Substitutions in an antibody Fv against a Linum S-protein homolog

The target, an S-protein homolog from Linum: MVIHKKLQFAAVLLATVVAALATNQPDNLPNELTVHVISNLRDKILIVHCQSESFDLGARVLEIGRGFSWGFRRKFNTHFRCDLAVEDKRLTVDAFVNGGTYRKYIYVRDSGVYGEDLIAVWRQI

The starting Fv, with its heavy chain (HC) and light chain (LC) each numbered sequentially: VH: EVQLVESGGGLVQPGGSLRLSCAASGFTFTSGDMHWVRQAPGKGLEWVASINPRFGWTSYADSVKGRFTISADTSKNTAYLQMNSLRAEDTAVYYCARETPVNEEVRGSTGRLGYWGQGTLVTVSS VL: DIQMTQSPSSLSASVGDRVTITCRASQSINNYVAWYQQKPGKAPKLLIYSVSSLQSGVPSRFSGSRSGTDFTLTISSLQPEDFATYYCQQFNNPYNTITFGQGTKVEIK

A model of the two together, with the target as the first chain:
Amino acid sequence: MVIHKKLQFAAVLLATVVAALATNQPDNLPNELTVHVISNLRDKILIVHCQSESFDLGARVLEIGRGFSWGFRRKFNTHFRCDLAVEDKRLTVDAFVNGGTYRKYIYVRDSGVYGEDLIAVWRQI
Amino acid sequence: EVQLVESGGGLVQPGGSLRLSCAASGFTFTSGDMHWVRQAPGKGLEWVASINPRFGWTSYADSVKGRFTISADTSKNTAYLQMNSLRAEDTAVYYCARETPVNEEVRGSTGRLGYWGQGTLVTVSS
Amino acid sequence: DIQMTQSPSSLSASVGDRVTITCRASQSINNYVAWYQQKPGKAPKLLIYSVSSLQSGVPSRFSGSRSGTDFTLTISSLQPEDFATYYCQQFNNPYNTITFGQGTKVEIK
């Protein structure tokens, strides 16, 4: 009786995991990490340029509420860095450093740049 | 096999509304951008809108901005085009299209429309 | 807003001819340029992406090139199945928008 219930529970969990995995196949990268850069700037345009040593994602132009997202598979030397520009202000933040930083969400606000917490305040160039 | 099937076309009066659907199969729906491209009778191709179904980012041609809304339902593997305030110049065959990925290590928007549906005709006429 | 002006609008050619179609961008753009073939009553088919890269399954008689703001599709030896309309397409990566040229109809002479 108890063994039968455990087998039923395990079967339900397996079916749930298989269904979840199926939503990421077949066009997704294996073990994909994602980054999102989101503009919460009022009345200002954000220019975002994210790149790694081997891949340049290109400069993007974002209005308020707009975002830019990408996925990648980690390699030994993977390092994604984003250059952010608002009017005459600039910041550079790491989106991913292998063995270190991973910022799935980067929010760009009038007061500064945020992940879970404040990453940096704006600096005038 | 990648398949894209458009539906929802038909005859509608100017000022009316219509919703197109694009049912997708044979690929992970959330892995790339979906597009709508239209072609007026005897005319060329005109890009209308795009959506990233995974992240929800959208883009629109100036000719439809404010009138058309692209959306996606990932539970149904379907993209939609809601068309409001329709005009005679919106008369066209509407294709849905899907981007092809070009990089196995990094994914982003490519604008490379490798897969197309058969199209659905929208006629806006008095 | 980037315009892609395609020329000629139509041309007549015979099997075996070398055919060249040009698409001019209204300003300097990156290499996100593609070419499509469309036959009557059918959806477009991607031929070339990133200026000069052949899509899988596309015959090697198709090639693409760039000189400044001019992008060119060449068919080195026209075949009967190549009579179609051809479109260039630009992807404006910064704004995530797409623009097509007006099309070039290739007809039997």

All structures and binding effects here are computed, so however plausible they seem, none has been measured.

HC W57, in CDR-H2, lies against target I38, R66 and G67 and hydrogen bonds to target S69. Is the W57F variant likely to gain or lose affinity? It is likely to lose affinity, and the starting design remains the parent. The variant cannot be placed on the target with confidence. Phenylalanine is still aromatic, but it is smaller and lacks the indole NH, so it probably covers less of this patch and cannot supply the same hydrogen bond.

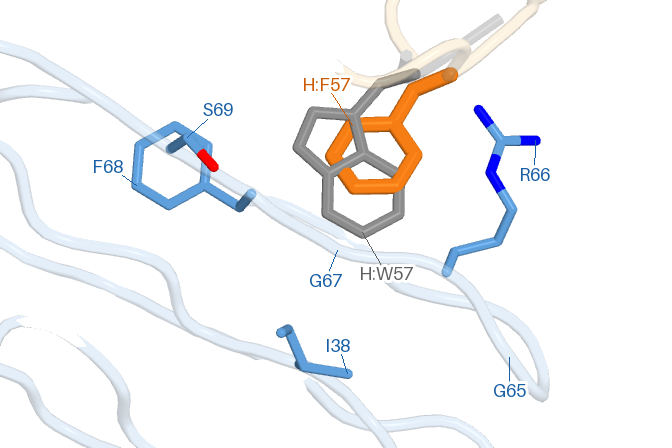
HC W57F is shown beside target I38 and G65 to S69, with the old side chain gray, the new one orange and the target's residues blue. In every panel, a dashed line is a polar contact in that particular model; only those that persist from model to model count as bonds in the text.

HC N52, also in CDR-H2, has no consistent contact with the target. What does N52Y do to predicted binding? It strengthens it greatly, and this variant becomes the parent. The new ring rests against target S69, and the Fv shifts on the target. HC R54 gives up its salt bridge to target E32, instead meeting target H36 and hydrogen bonding to target Y105, although this brings it near the like charge of target K104. HC F55 leaves target T34 and S69. The gain plausibly comes from filling unused space together with this reseating of the loop.

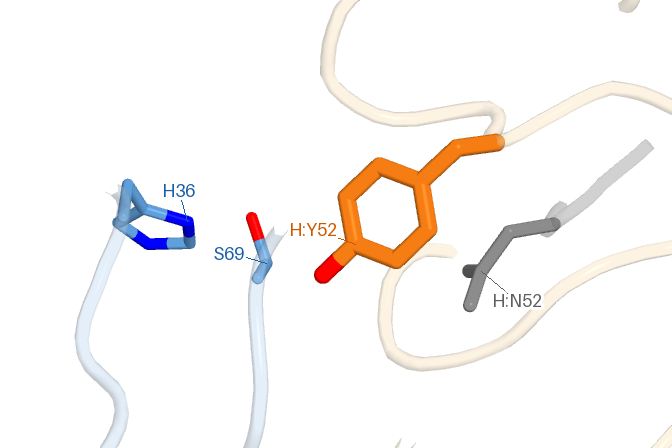
HC N52Y is shown with target H36 and S69.

HC F55 sits against target H36 and I38. How does predicted affinity change with F55G? It falls sharply, and the parent is kept. No reliable binding arrangement emerges. Glycine removes the whole ring from the face of a target strand and makes the loop more flexible, and either effect could undermine the grip of CDR-H2.

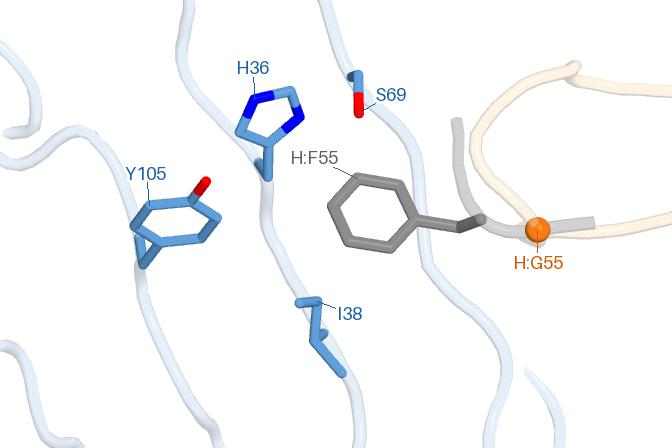
HC F55G is overlaid on the parent's pose, near target H36, I38, S69 and Y105.

In CDR-H3, HC R107 forms salt bridges with target D27 and E32, hydrogen bonds to the D27 backbone, and lies along target G71, pairing with it backbone to backbone. The backbone of HC S109 hydrogen bonds to target R60, and HC Y115 touches target D27. Is HC R107V/S109D/Y115N likely to raise or lower affinity? It is likely to lower it substantially, so the parent stays. The variant has no dependable modelled position. Removing a positive charge and adding a negative one near acidic target residues could be costly, but the three substitutions cannot be judged separately here.

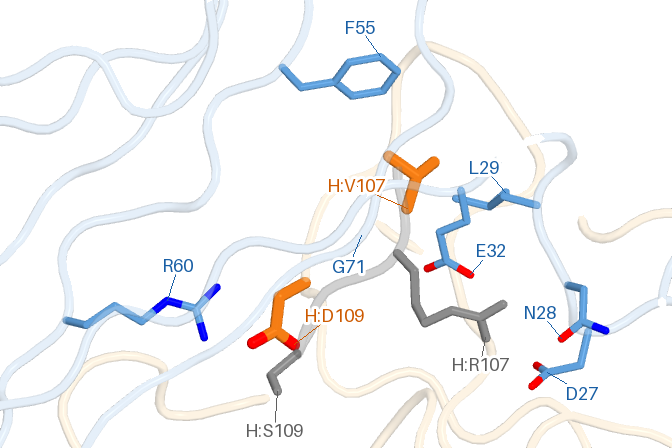
HC R107V and S109D are overlaid on the parent's pose, with target D27, E32, R60 and G71 among the residues drawn.

HC Y52 contacts target S69, HC W57 covers target I38 and R66 to F68, and HC E104 only grazes target L29. What is HC Y52L/W57L/E104V expected to do to binding? It should weaken it severely, and the parent is unchanged. Where this variant would sit is uncertain. Leucine is hydrophobic but lacks the broad, flat face of an aromatic ring, which may matter against a target strand. That fits the W57F result, though any of the three substitutions could contribute.

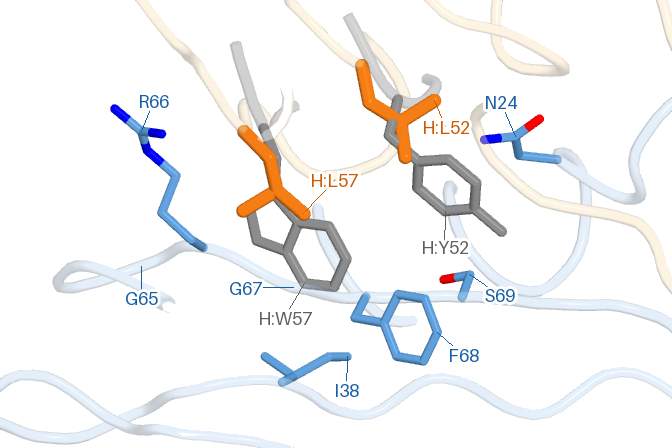
HC W57L and Y52L are shown near target residues including I38 and G65 to S69.

HC R107 links the target's acidic D27 and E32 while running alongside target G71. What change in predicted affinity follows from R107G alone? Predicted affinity drops steeply, and the parent is retained. No convincing complex is modelled. Glycine could in principle keep the backbone pairing, but it loses the charge, side-chain hydrogen bonding and contact surface of arginine. This single substitution shows that the position matters in its own right, probably as an anchor for CDR-H3.

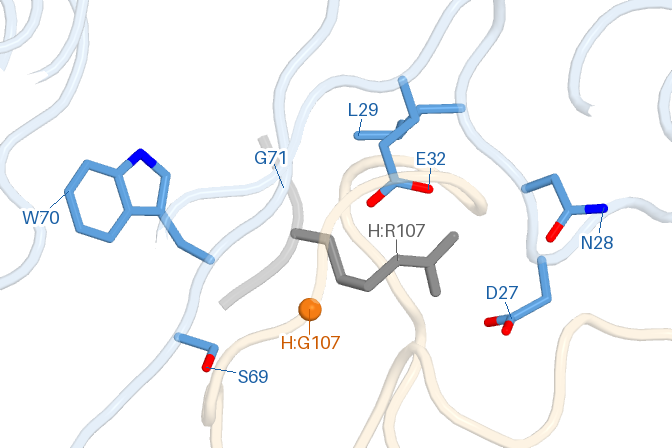
HC R107G is overlaid on the parent's pose, near target D27 to L29, E32 and S69 to G71.

HC S109 reaches target R60 through a backbone hydrogen bond. Would the S109W variant be expected to gain or lose affinity? It is expected to lose a great deal, and it is not carried forward. Its placement on the target is unresolved. A backbone bond does not require serine as such, so the likelier explanation is that the bulky indole crowds the interface or changes the shape of the loop.

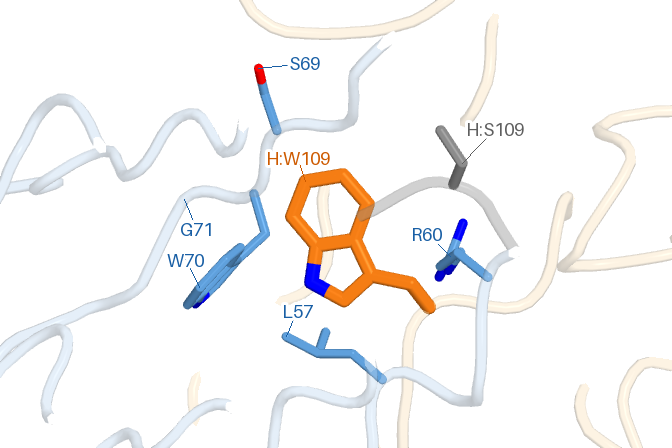
HC S109W is overlaid on the parent's pose, near target L57, R60 and S69 to G71.

HC Y115, at the end of CDR-H3, leans against target D27. What does Y115K do to modelled binding? It strengthens it, and the variant becomes the parent, now carrying HC N52Y/Y115K. The lysine itself makes no lasting target contact. Elsewhere, the backbone of HC T28 gains a hydrogen bond to target N28, and LC N93 gains one to the backbone of target L57. A small adjustment in fit or a longer-range attraction to target D27 might help, but no contact of the lysine explains the gain.

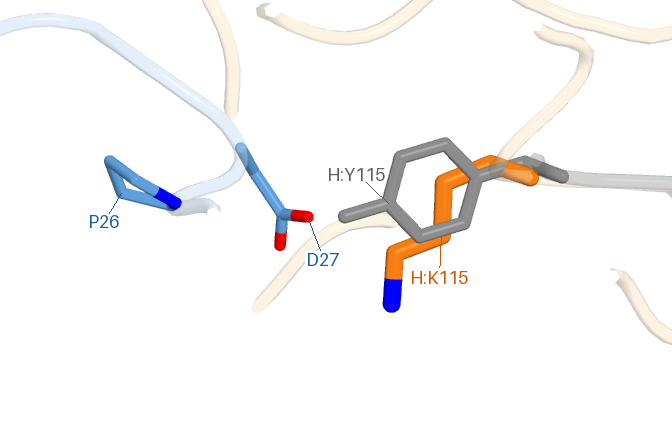
HC Y115K is shown with target P26 and D27.

HC G108 brushes target L57 and W70. How does G108A change predicted affinity? It falls a long way, and the parent stands. The variant finds no well-supported position on the target. In this parent, the added methyl group may be hard to accommodate or may restrict the loop backbone, though such light contacts do not settle the cause.

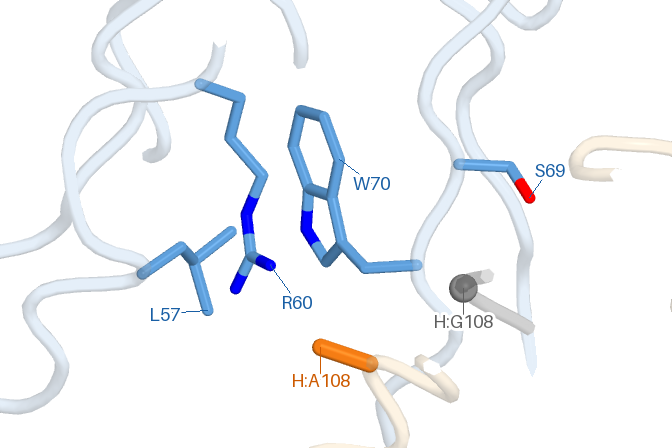
HC G108A is shown with target L57, R60, S69 and W70.

HC F55 contacts target H36 and I38, HC T100 just reaches target D27, and HC R107 engages target D27, E32 and G71. Is HC F55N/T100Y/R107F likely to gain or lose affinity? A large loss is likely, and the parent is kept. The modelled complex is too uncertain to assign contacts. Asparagine replaces a hydrophobic ring with a small polar group, while phenylalanine cannot form arginine's salt bridge. Both readings agree with the glycine variants at those positions, and the effect of T100Y remains unknown.

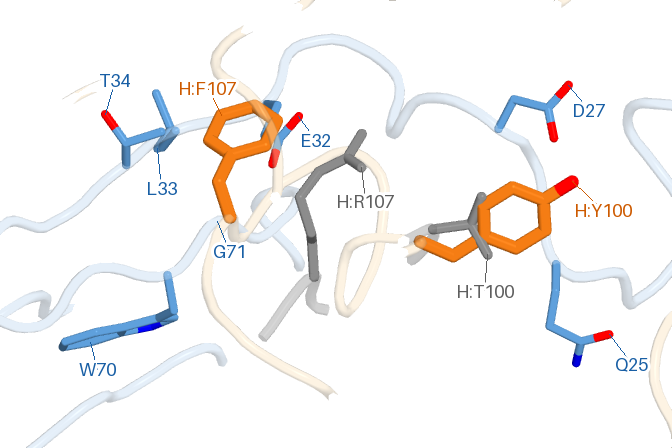
HC R107F and T100Y are overlaid on the parent's pose, with target D27, E32, W70 and G71 among the residues drawn.

HC G108 lightly touches target L57 and W70, and HC K115 has no stable target contact. LC N93, in CDR-L3, hydrogen bonds to the backbone of target L57 and A59 and rests against target G58 and R60. What does HC G108A/K115Y with LC N93L do to predicted binding? It strengthens it greatly, and this variant becomes the parent. LC L93 keeps contact with target G58 and R60 without the hydrogen bonds. HC A108 makes glancing contact with target L57, R60 and F68 to W70. The restored HC Y115 hydrogen bonds to the backbone of target Q25, while HC T28 loses its bond to target N28.

The substitutions appear to depend on one another, since G108A alone was very unfavorable and lysine had earlier outperformed tyrosine at HC 115. Leucine may allow a fit that accommodates the alanine, but LC N93L is never tried alone and cannot be given the credit.

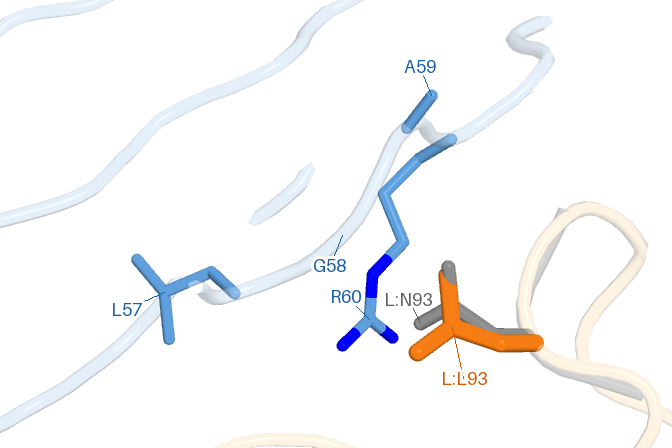
LC N93L is shown with target L57, G58, A59 and R60.

HC S109 still makes its backbone hydrogen bond to target R60. What happens to predicted affinity with S109T? It falls heavily, and the parent remains. The Fv adopts a different pose, in which the backbone of HC T109 bonds to target R81 instead. Threonine keeps the hydroxyl and adds only a methyl group, but it branches close to the backbone. Together with S109W, this suggests that the position has little tolerance for extra bulk.

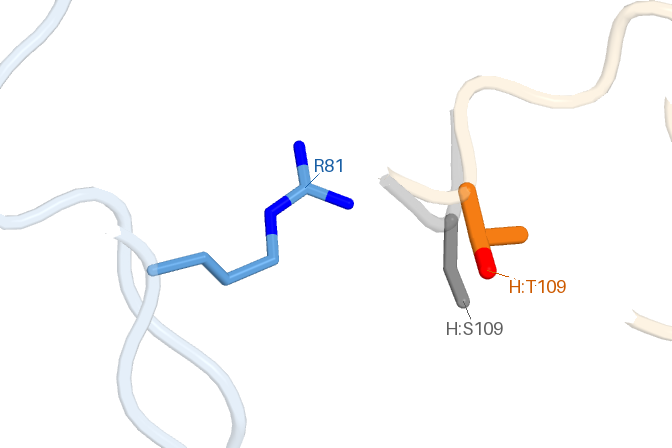
HC S109T is shown with target R81, with the parent overlaid on the variant's pose.

HC F55 meets target H36 and I38, HC W57 spans target R66 to F68, and HC V106 lies against the target's own F55. Is the HC F55V/W57F/V106T variant likely to gain or lose affinity? It is likely to lose much of it, and the parent is retained. No trustworthy placement is found. Two aromatic side chains shrink and a nonpolar contact becomes more polar, which probably erodes the hydrophobic fit. W57F was already unfavorable in the starting design, but each substitution's share here is unknown.

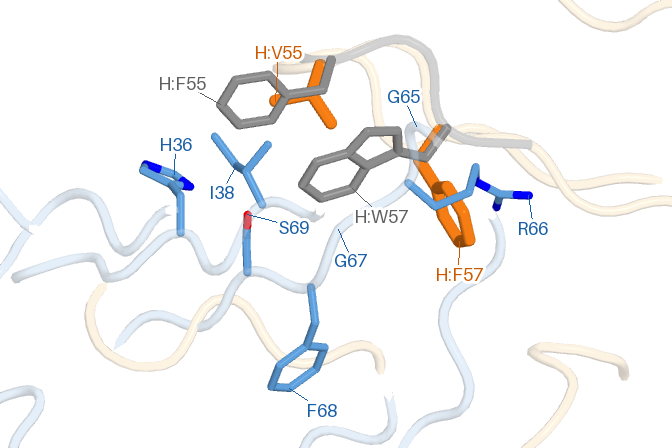
HC W57F and F55V are overlaid on the parent's pose, near target H36, I38 and G65 to S69.

HC F27, in CDR-H1, touches target D27, HC R112 has no regular target contact, and LC Y95 rests on target V61. What is HC F27Y/R112K with LC Y95L predicted to do to binding? Nothing notable, as predicted binding holds about steady, and the parent is kept. HC Y27 preserves the contact with target D27, HC K112 remains unengaged, and LC L95 loses target V61. HC Y115 now also lies against target D27, and LC L93 against target A59. The HC substitutions are conservative, and the lost LC contact may be minor or offset by the new ones.

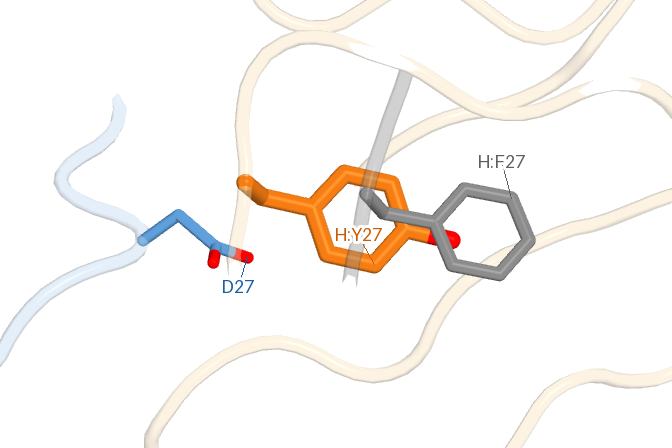
HC F27Y is shown with target D27.

The best design overall carries HC N52Y/G108A and LC N93L, and it is predicted to bind far better than the starting Fv: VH: EVQLVESGGGLVQPGGSLRLSCAASGFTFTSGDMHWVRQAPGKGLEWVASIYPRFGWTSYADSVKGRFTISADTSKNTAYLQMNSLRAEDTAVYYCARETPVNEEVRASTGRLGYWGQGTLVTVSS VL: DIQMTQSPSSLSASVGDRVTITCRASQSINNYVAWYQQKPGKAPKLLIYSVSSLQSGVPSRFSGSRSGTDFTLTISSLQPEDFATYYCQQFNLPYNTITFGQGTKVEIK

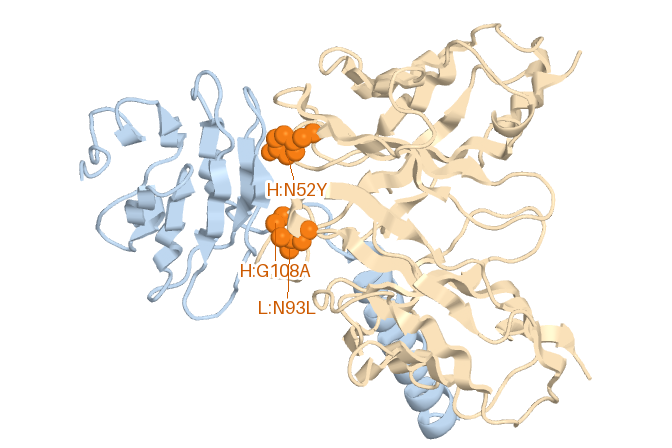
The whole final complex is shown with the target pale blue, the binder pale orange and the side chains that differ from the start as orange spheres.

Against this target, the predictions favor large aromatic side chains in CDR-H2: tyrosine at HC 52 against target S69, phenylalanine at HC 55 against target H36 and I38, and tryptophan at HC 57 across target R66 to F68. In CDR-H3, they favor arginine at HC 107, which reaches target D27 and E32 while pairing with the backbone of target G71, and a small serine at HC 109 beside target R60. HC R98 and E105 add salt bridges to target D27 and K75 respectively, though neither was varied.

Leucine at LC 93, against target G58 and R60, is favored as part of a set with HC A108 and Y115. HC 27, HC 112 and LC 95 tolerate the one combination tried. The predictions argue against shrinking the CDR-H2 aromatics, replacing HC R107, enlarging HC S109 even slightly, or introducing HC G108A without its accompanying substitutions.